The starting design was an 87-residue helical minibinder directed against an antibiotic biosynthesis monooxygenase from Alphaproteobacteria. All structures and binding outcomes described here came from computation, not from experiment.

Target sequence: MAGERAMRQSPALTAKGSGARLARCRAGPQKMDSPEERNTMSEQYALSVTFHVKPEHTEEFSEWVKENVTETRKDEGVIVFNFHRVSGAPTWILYEIWETEEHSSVHRQKPDVQAFFAQWERLLSDKPEVYRLEPVA

Starting binder sequence: MEFLSARFQRLWDKVSDEELKKILDWKLEKANEFRDRIIALLNSPEARTGEGREAIRKNSNEAEEWSDLFIAIAKYKIRREARRRRQ

A model of the two together, with the target as the first chain:
């Protein structure tokens, strides 16, 4: 329950509102009738998220991360979904790539994922930092 | 089963009753979705082909996995309710 509070996790991520991009793309059948939809589906959606975890909760956060990664790698459209911890620090970095923004949006609406988000206010020392990434190489 | 372990209990005890219900509903809906795909395949000419039989097998495995998850989480929910009544 607390879960709904975590939906406002990252200013960059939540401020953009998942809704801005949902209308263009649906996780429906690929038989796109529009060339524009076909072109936008070729564009990958990449994010980096940095989590600052309260030191007393690092073991618990690690356990939540393991469950989240295991389930997320089953989601339609996921290409990369990797968490790493900064060595010696209570900081985790998530790097994720999705086939489309819509796939990422559908993932974020899953009740399992929202239950994880709901833990963030309790587990994190600050809001996550989210960066929308563009390919460079 | 993993859903009854101390680690699982510690994590999932943080999940609200409302969220747990949504998770259960989602797992059941997924199981039903794959079951419906099996029924559609069984009612089609493809059921008599090797490809159709393999699709039925794959969808059956999915339906079973989702149903097992639903059952395990439902059992956890019952035990959690009993623990909380004792406290």
């Amino acid at each position: 329950m607390a879960g709904e509070r975590a939906m406002r996790q990252s200013p960059a991520l939540t401020a953009k509102g998942s809704g801005a991009r949902l209308a263009r793309c649906r996780a429906g059948p690929q038989k796109m009738d529009s060339p524009e939809e076909r072109n936008t589906m070729s564009e990958q959606y990449a994010l980096s998220v940095t989590f600052h975890v309260k030191p007393e909760h690092t073991e618990e956060f690690s356990e939540w991360v393991k469950e989240n990664v295991t389930e997320t790698r089953k989601d339609e459209g996921v290409i990369v979904f990797n968490f790493h911890r900064v060595s010696g620090a209570p900081t985790w970095i998530l790097y994720e790539i999705w086939e489309t923004e819509e796939h990422s949006s559908v993932h974020r609406q899953k009740p399992d994922v929202q239950a994880f988000f709901a833990q963030w206010e309790r587990l994190l020392s600050d809001k996550p930092e989210v960066y929308r990434l563009e390919p460079v190489a | 089963m993993e859903f009854l372990s101390a680690r699982f209990q510690r994590l999932w005890d943080k999940v609200s009753d409302e969220e747990l219900k949504k998770i259960l509903d989602w797992k059941l809906e997924k199981a039903n979705e794959f079951r419906d795909r099996i029924i559609a395949l069984l009612n089609s000419p493809e059921a008599r082909t090797g490809e159709g039989r393999e699709a039925i097998r794959k969808n059956s495995n999915e339906a079973e996995e989702w149903s097992d998850l639903f059952i395990a989480i439902a059992k956890y929910k019952i035990r959690r309710e009993a623990r909380r009544r004792r406290q």

The binder's first helix lay against an acidic target helix: R7 and R10 formed salt bridges with target E67 and E63, respectively, and L11 packed against target E63 and W64. On the second helix, E19, K22, I23 and W26 covered target K110, P111, D112 and A115, while K27 paired with D112. Below, substituted residues always belong to the binder and their contact partners to the target.

## Design 1

F8R/L69E replaced two hydrophobic residues that had no steady target contact. The design came out far ahead of the start in the prediction and was carried forward. In a shifted pose, R8 formed a salt bridge with target E67, and E69 with target K74, despite lying near E71. These pairs probably outweighed the lost salt bridges of binder R10 and K27.

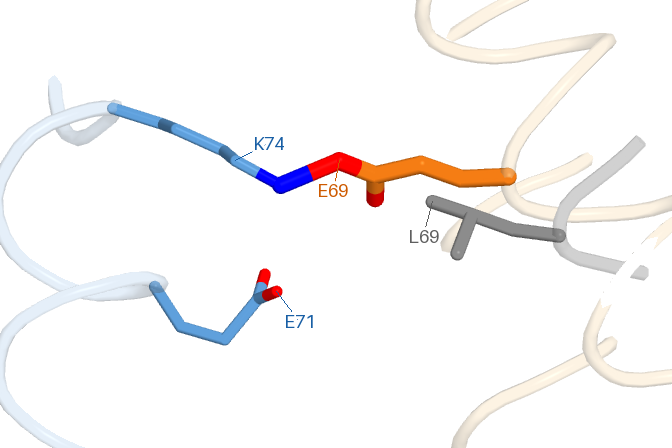
L69E beside target E71 and K74, with the old side chain gray, the new one orange and target residues blue. Only one of the repeated predictions is pictured each time, with dashes for its possible hydrogen bonds; only those that persist from model to model count as bonds in the text.

## Design 2

E2V/W26Y changed a non-contacting loop residue and the tryptophan resting on target K110 and P111. The modelled interaction became much weaker than that of design 1. Y26 kept both contacts and V2 made none, but binder E69 lost its salt bridge to target K74, which may have contributed.

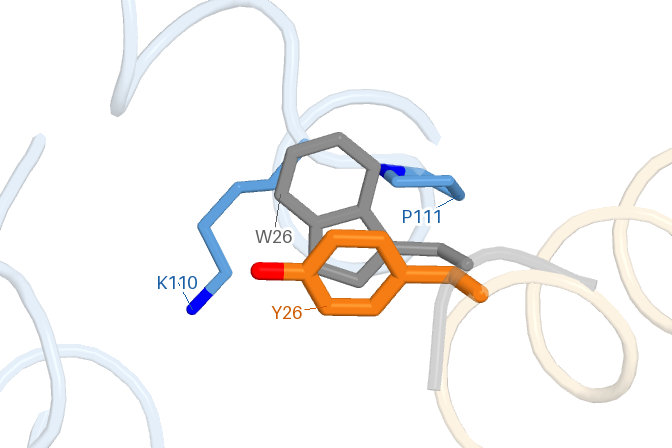
W26Y with target K110 and P111.

## Design 3

W26Y/W66Y altered the same ring on target K110 and P111, plus a third-helix tryptophan without steady contact. This design fell behind in the prediction. Y26 retained its packing, Y66 grazed target K74, and binder E65 gained a salt bridge to K74, so the contacts did not explain the decline.

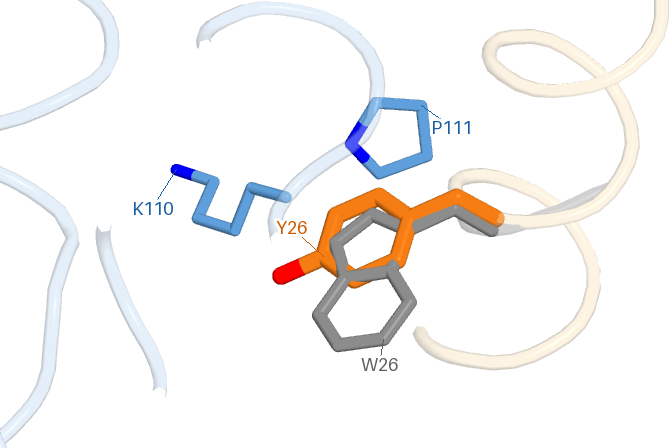
W26Y next to target K110 and P111.

## Design 4

In L11D/K14D, the leucine had packed against target E63, W64 and E67, and the lysine had touched target R122 and made a backbone hydrogen bond with Q119. The modelled interaction weakened. The binder adopted a different pose in which neither aspartate held a contact, plausibly because the acidic target helix repelled them.

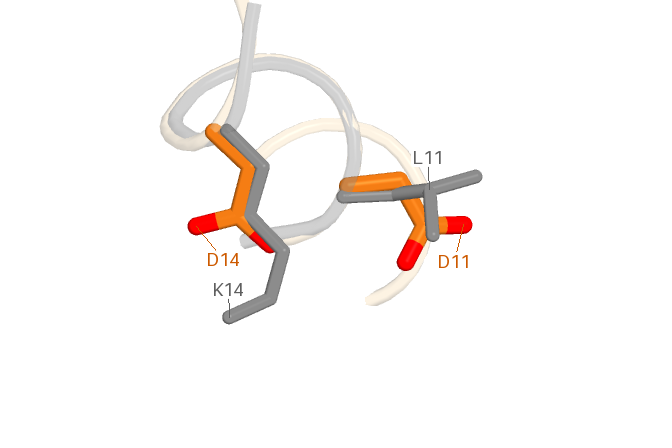
L11D/K14D, with the old binder laid onto the new pose and no target residue near enough to draw.

## Design 5

K14I/I23L replaced the lysine at target Q119 and R122 and the isoleucine on target P111 and D112. The prediction placed it far behind. L23 kept its partners, while I14 packed on target W64 instead. Binder R7 gained contacts in the shifted pose, but these apparently did not offset losing the Q119 hydrogen bond and binder E19's packing on target A115.

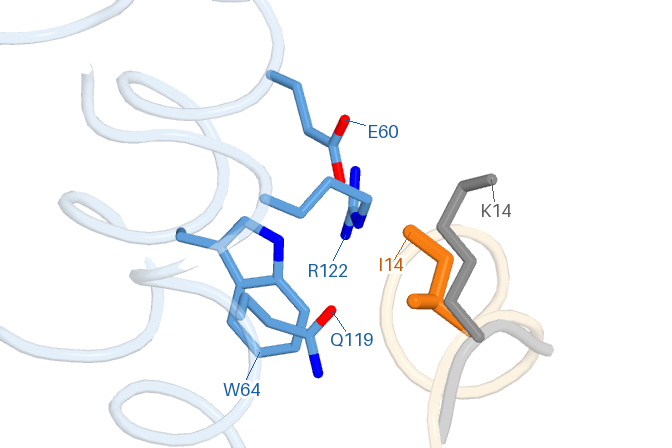
K14I with target E60, W64, Q119 and R122, the old binder laid onto the new pose.

## Design 6

E2V/A6E/E19A/W26Y changed two non-contacting positions, the glutamate on target A115 and the tryptophan on target K110 and P111. The modelled interaction grew stronger, making this the best design so far. Y26 packed as before, and A19 only brushed A115. Since E2V/W26Y alone had fared poorly, A6E, E19A or both probably made the difference. Removing an acid near target D112 may have helped.

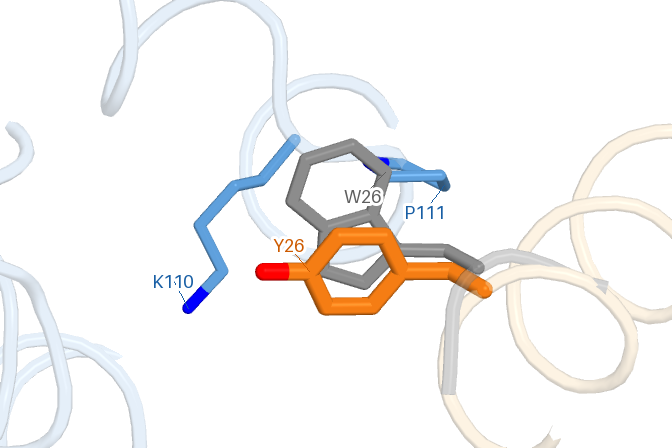
W26Y against target K110 and P111.

## Design 7

R8N/V15L/E69Y replaced the residues salt-bridged to target E67 and K74, and a loop valine on target W64. It came out far behind design 6 in the prediction. L15 stayed on W64, N8 hydrogen-bonded to E67, and Y69 to target E71 and K74. Neutral hydrogen bonds were probably poor replacements for charge pairs, and the shifted pose also cost binder K14 its bond to target Q119.

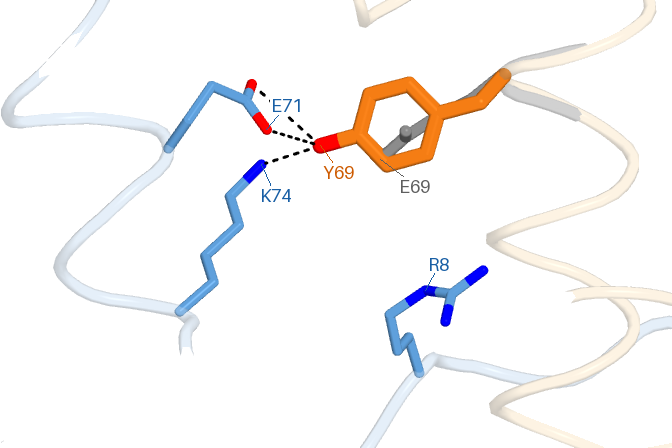
E69Y with target R8, E71 and K74, the old binder laid onto the new pose.

## Design 8

L11F/Y26Q/E69D altered the leucine on target E63, W64 and E67, the tyrosine on target K110 and P111, and the glutamate paired with target K74. Predicted binding was much weaker. The pose changed, and none of the new residues held a contact. Added bulk at 11 and the missing ring at 26 may have undermined both packing sites.

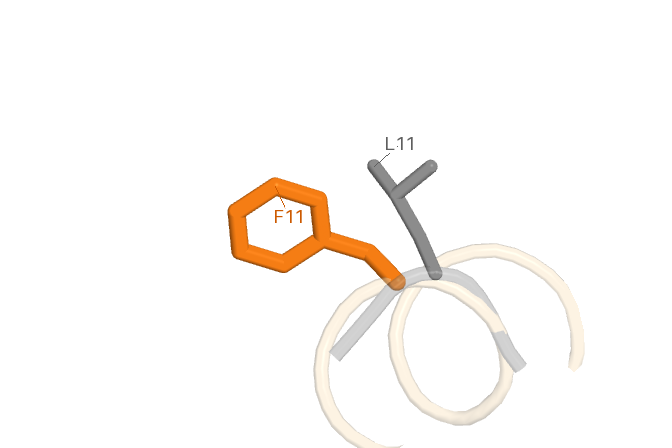
L11F, with the old binder laid onto the new pose and no target residue within drawing range.

## Design 9

L11Y/E62A/E69D changed the same leucine, a non-contacting glutamate and the partner of target K74. The design came out behind in the prediction. D69 kept the salt bridge, whereas Y11 packed on target W64 and E67 but not E63. The larger ring may have caused the accompanying shift, in which binder K14 left target Q119 for E60.

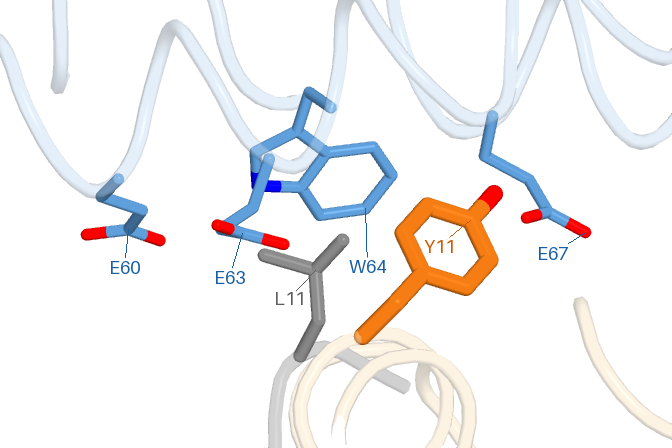
L11Y among target E60, E63, W64 and E67.

## Design 10

In W12L/S60A/W66Y, W12 had grazed target E67, S60 had made no steady contact, and W66 had packed on target K74. The modelled interaction strengthened, and this became the best design so far. None of the new residues held a contact, but the pose shifted: binder R7 gained packing on target K66 and a salt bridge to E67, and binder R8 gained one to D112. The smaller side chains may have let the arginines settle against these acids.

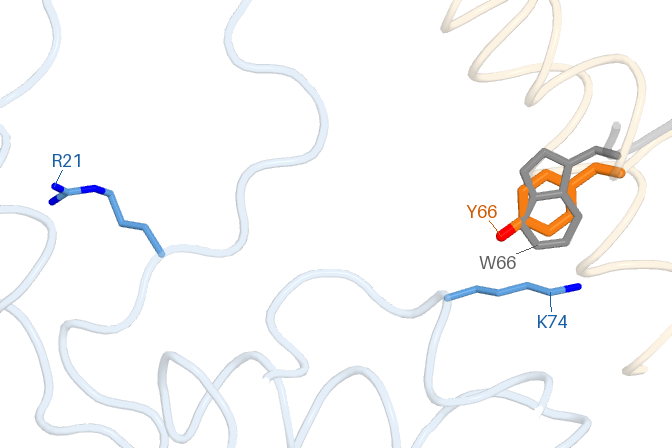
W66Y with target R21 and K74.

## Design 11

R8M/I23V/N59D/E65Y replaced the arginine bridging target E67 and D112, the isoleucine on target P111 and D112, a non-contacting asparagine and the glutamate now paired with target K74. Against design 10, the modelled interaction was far weaker. M8 merely packed on E67, V23 kept its partners, and Y65 hydrogen-bonded to target E71 and K74. The lost salt bridges were the likeliest cause.

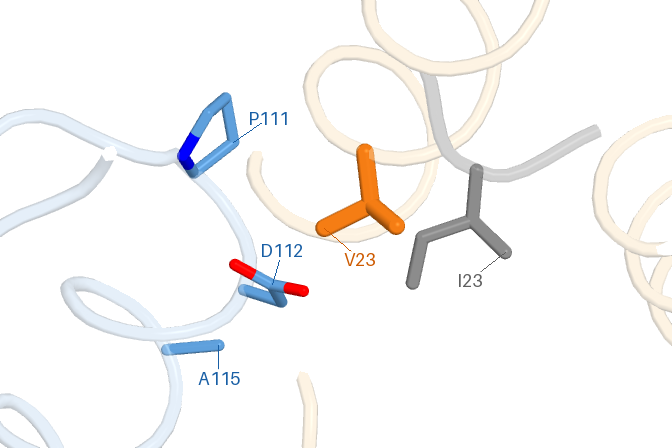
I23V with target P111, D112 and A115.

## Design 12

K14Y/I23N changed the lysine contacting target E60 and Q119 and the isoleucine on target P111 and D112. It finished behind in the prediction. Y14 packed on target E60, W64 and R122 but lost the Q119 bond, while N23 stayed on P111 and hydrogen-bonded to D112. These contacts apparently did not make up for the lysine's charge and the isoleucine's nonpolar surface.

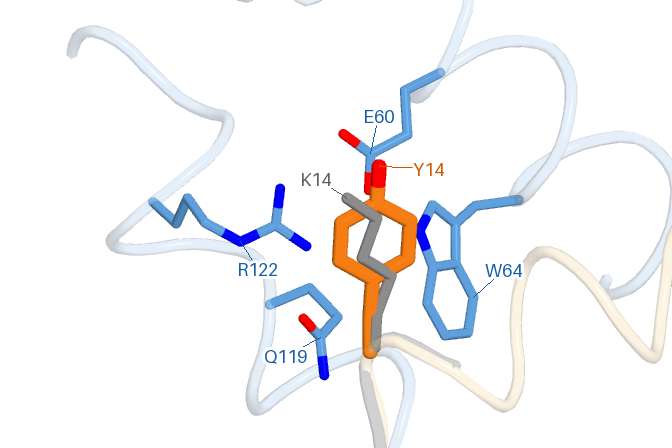
K14Y among target E60, W64, Q119 and R122.

## Design 13

R8I/K27P/E33Y replaced the arginine paired with target E67 and D112, the lysine paired with D112 and a non-contacting glutamate. The modelled interaction weakened sharply. In a different pose, I8 packed on D112, P27 held no contact, and Y33 grazed target Q30. Besides removing charge pairs, the substitutions put a proline in the second helix, probably distorting it.

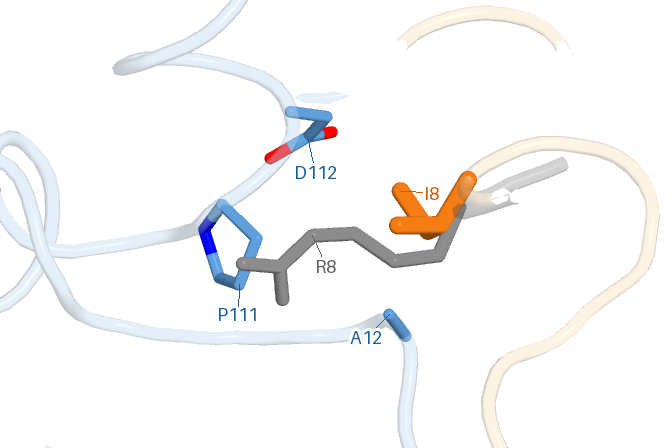
R8I with target A12, P111 and D112, the old binder laid onto the new pose.

## Design 14

R10N/L11I/K22I/E33L altered the arginine paired with target E63, the leucine on target E63, W64 and E67, a lysine grazing target P111 and a non-contacting glutamate. It landed far behind in the prediction. The binder could not be placed reliably, so any explanation was tentative, though losing R10's charge while reshaping its neighbor may have loosened the first helix's hold.

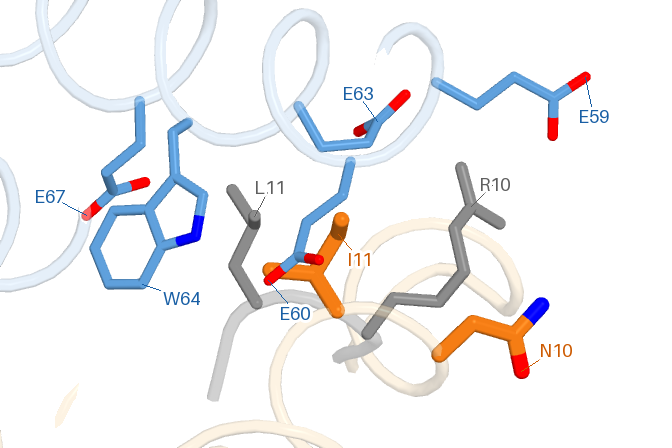
R10N/L11I with target E59, E60, E63, W64 and E67.

## Design 15

R8I/K14E/K22R/E33Y changed the arginine at target E67 and D112, the lysine at target E60 and Q119, the lysine grazing target P111 and a non-contacting glutamate. Predicted binding dropped steeply. I8 only packed on E67, E14 paired with target R122 but sat near the like-charged E60, and R22 and Y33 added little. Binder R10 and K27 also lost their salt bridges, consistent with a poorer charge match overall.

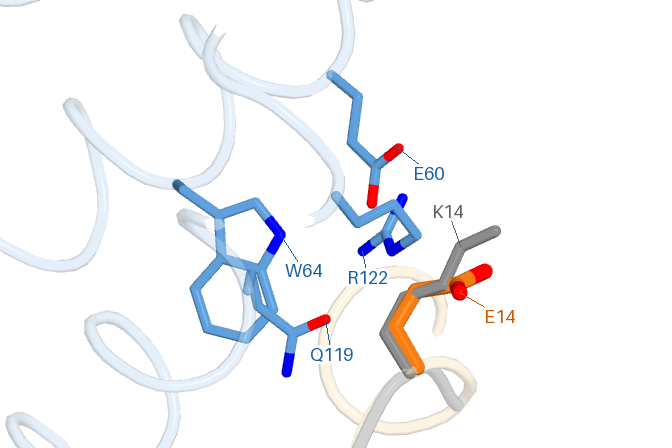
K14E with target E60, W64, Q119 and R122.

## Design 16

L11Y/V15L/I23R/E46Q replaced the leucine on target E63, W64 and E67, the valine now on target A115, the isoleucine on target P111 and D112, and a non-contacting loop glutamate. The modelled interaction was much weaker. No dependable pose emerged, perhaps because enlarging three packed side chains crowded the interface.

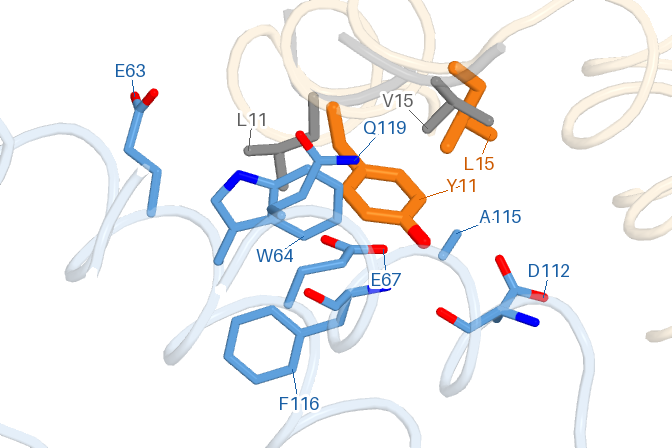
L11Y/V15L laid onto the earlier design's pose, with target E63, W64, E67, D112, A115, F116 and Q119.

## Design 17

K22R/R37K exchanged basic residues at a position grazing target P111 and at one without steady contact. The prediction was essentially unchanged, and design 10 was retained. R22 packed more fully on P111 and K37 made no contact, suggesting that either basic residue was tolerated at these peripheral positions.

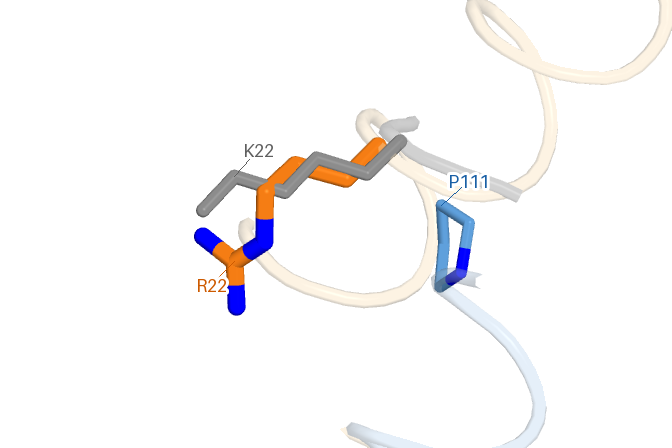
K22R beside target P111.

## Design 18

R8K/K22G/Y26F/E65D altered the arginine bridging target E67 and D112, the lysine grazing target P111, the tyrosine on target K110 and P111, and the glutamate paired with target K74. The design trailed in the prediction. F26 and G22 preserved their contacts, but K8 reached only E67, and binder E69 replaced the disengaged D65 at K74. Binder K27 moved to target E71, leaving D112 without a basic partner, a likely cost.

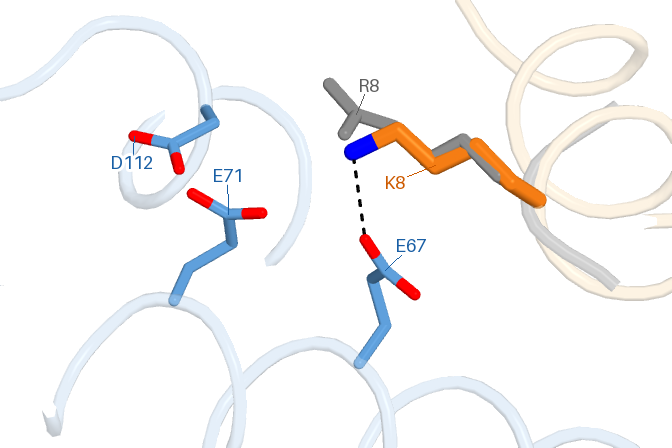
R8K with target E67, E71 and D112.

## Design 19

R7P/R8Q/L11T/A55Y replaced both arginines paired with target E67, the leucine on target E63, W64 and E67, and a non-contacting alanine. The modelled interaction got weaker. P7 packed on E63, Q8 hydrogen-bonded to E67, T11 kept E63 and W64, and Y55 made no contact. Losing the arginine salt bridges probably mattered, and proline may also have disturbed the helix.

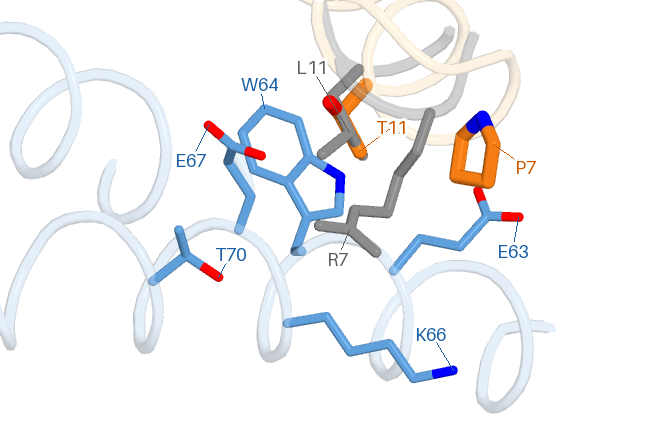
R7P/L11T with target E63, W64, K66, E67 and T70.

## The final design and what the target favors

Design 10 was the overall best, far ahead of the start in the prediction and with a confidently modelled interface. It combined the substitutions of designs 1, 6 and 10: E2V/A6E/F8R/W12L/E19A/W26Y/S60A/W66Y/L69E.

Final binder sequence: MVFLSERRQRLLDKVSDEALKKILDYKLEKANEFRDRIIALLNSPEARTGEGREAIRKNANEAEEYSDEFIAIAKYKIRREARRRRQ

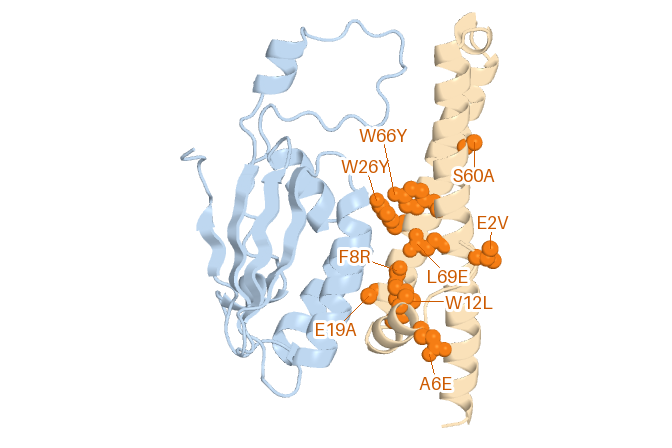
The final complex, with the target pale blue, the binder pale orange and side chains that differ from the start as orange spheres.

Because substitutions always came in groups, preferences at single positions remained inferences. The predictions favored basic binder residues facing the target's acids: R7 at E67, R10 at E63, K27 at D112, K14 near E60 and Q119, and R8 spanning E67 and D112. Every design that replaced R8 fell behind, even with lysine. Target K74 appeared to prefer a glutamate from the third helix, at position 65 or 69.

For packing, the predictions favored leucine at binder position 11 against target W64, valine at 15 by target A115, isoleucine at 23 on target P111 and D112, and an aromatic ring at 26 over target K110 and P111. They weighed against acids at 11 or 14, bulkier residues at 11, 15 or 23, prolines in the contacting helices, and trading salt bridges for neutral contacts.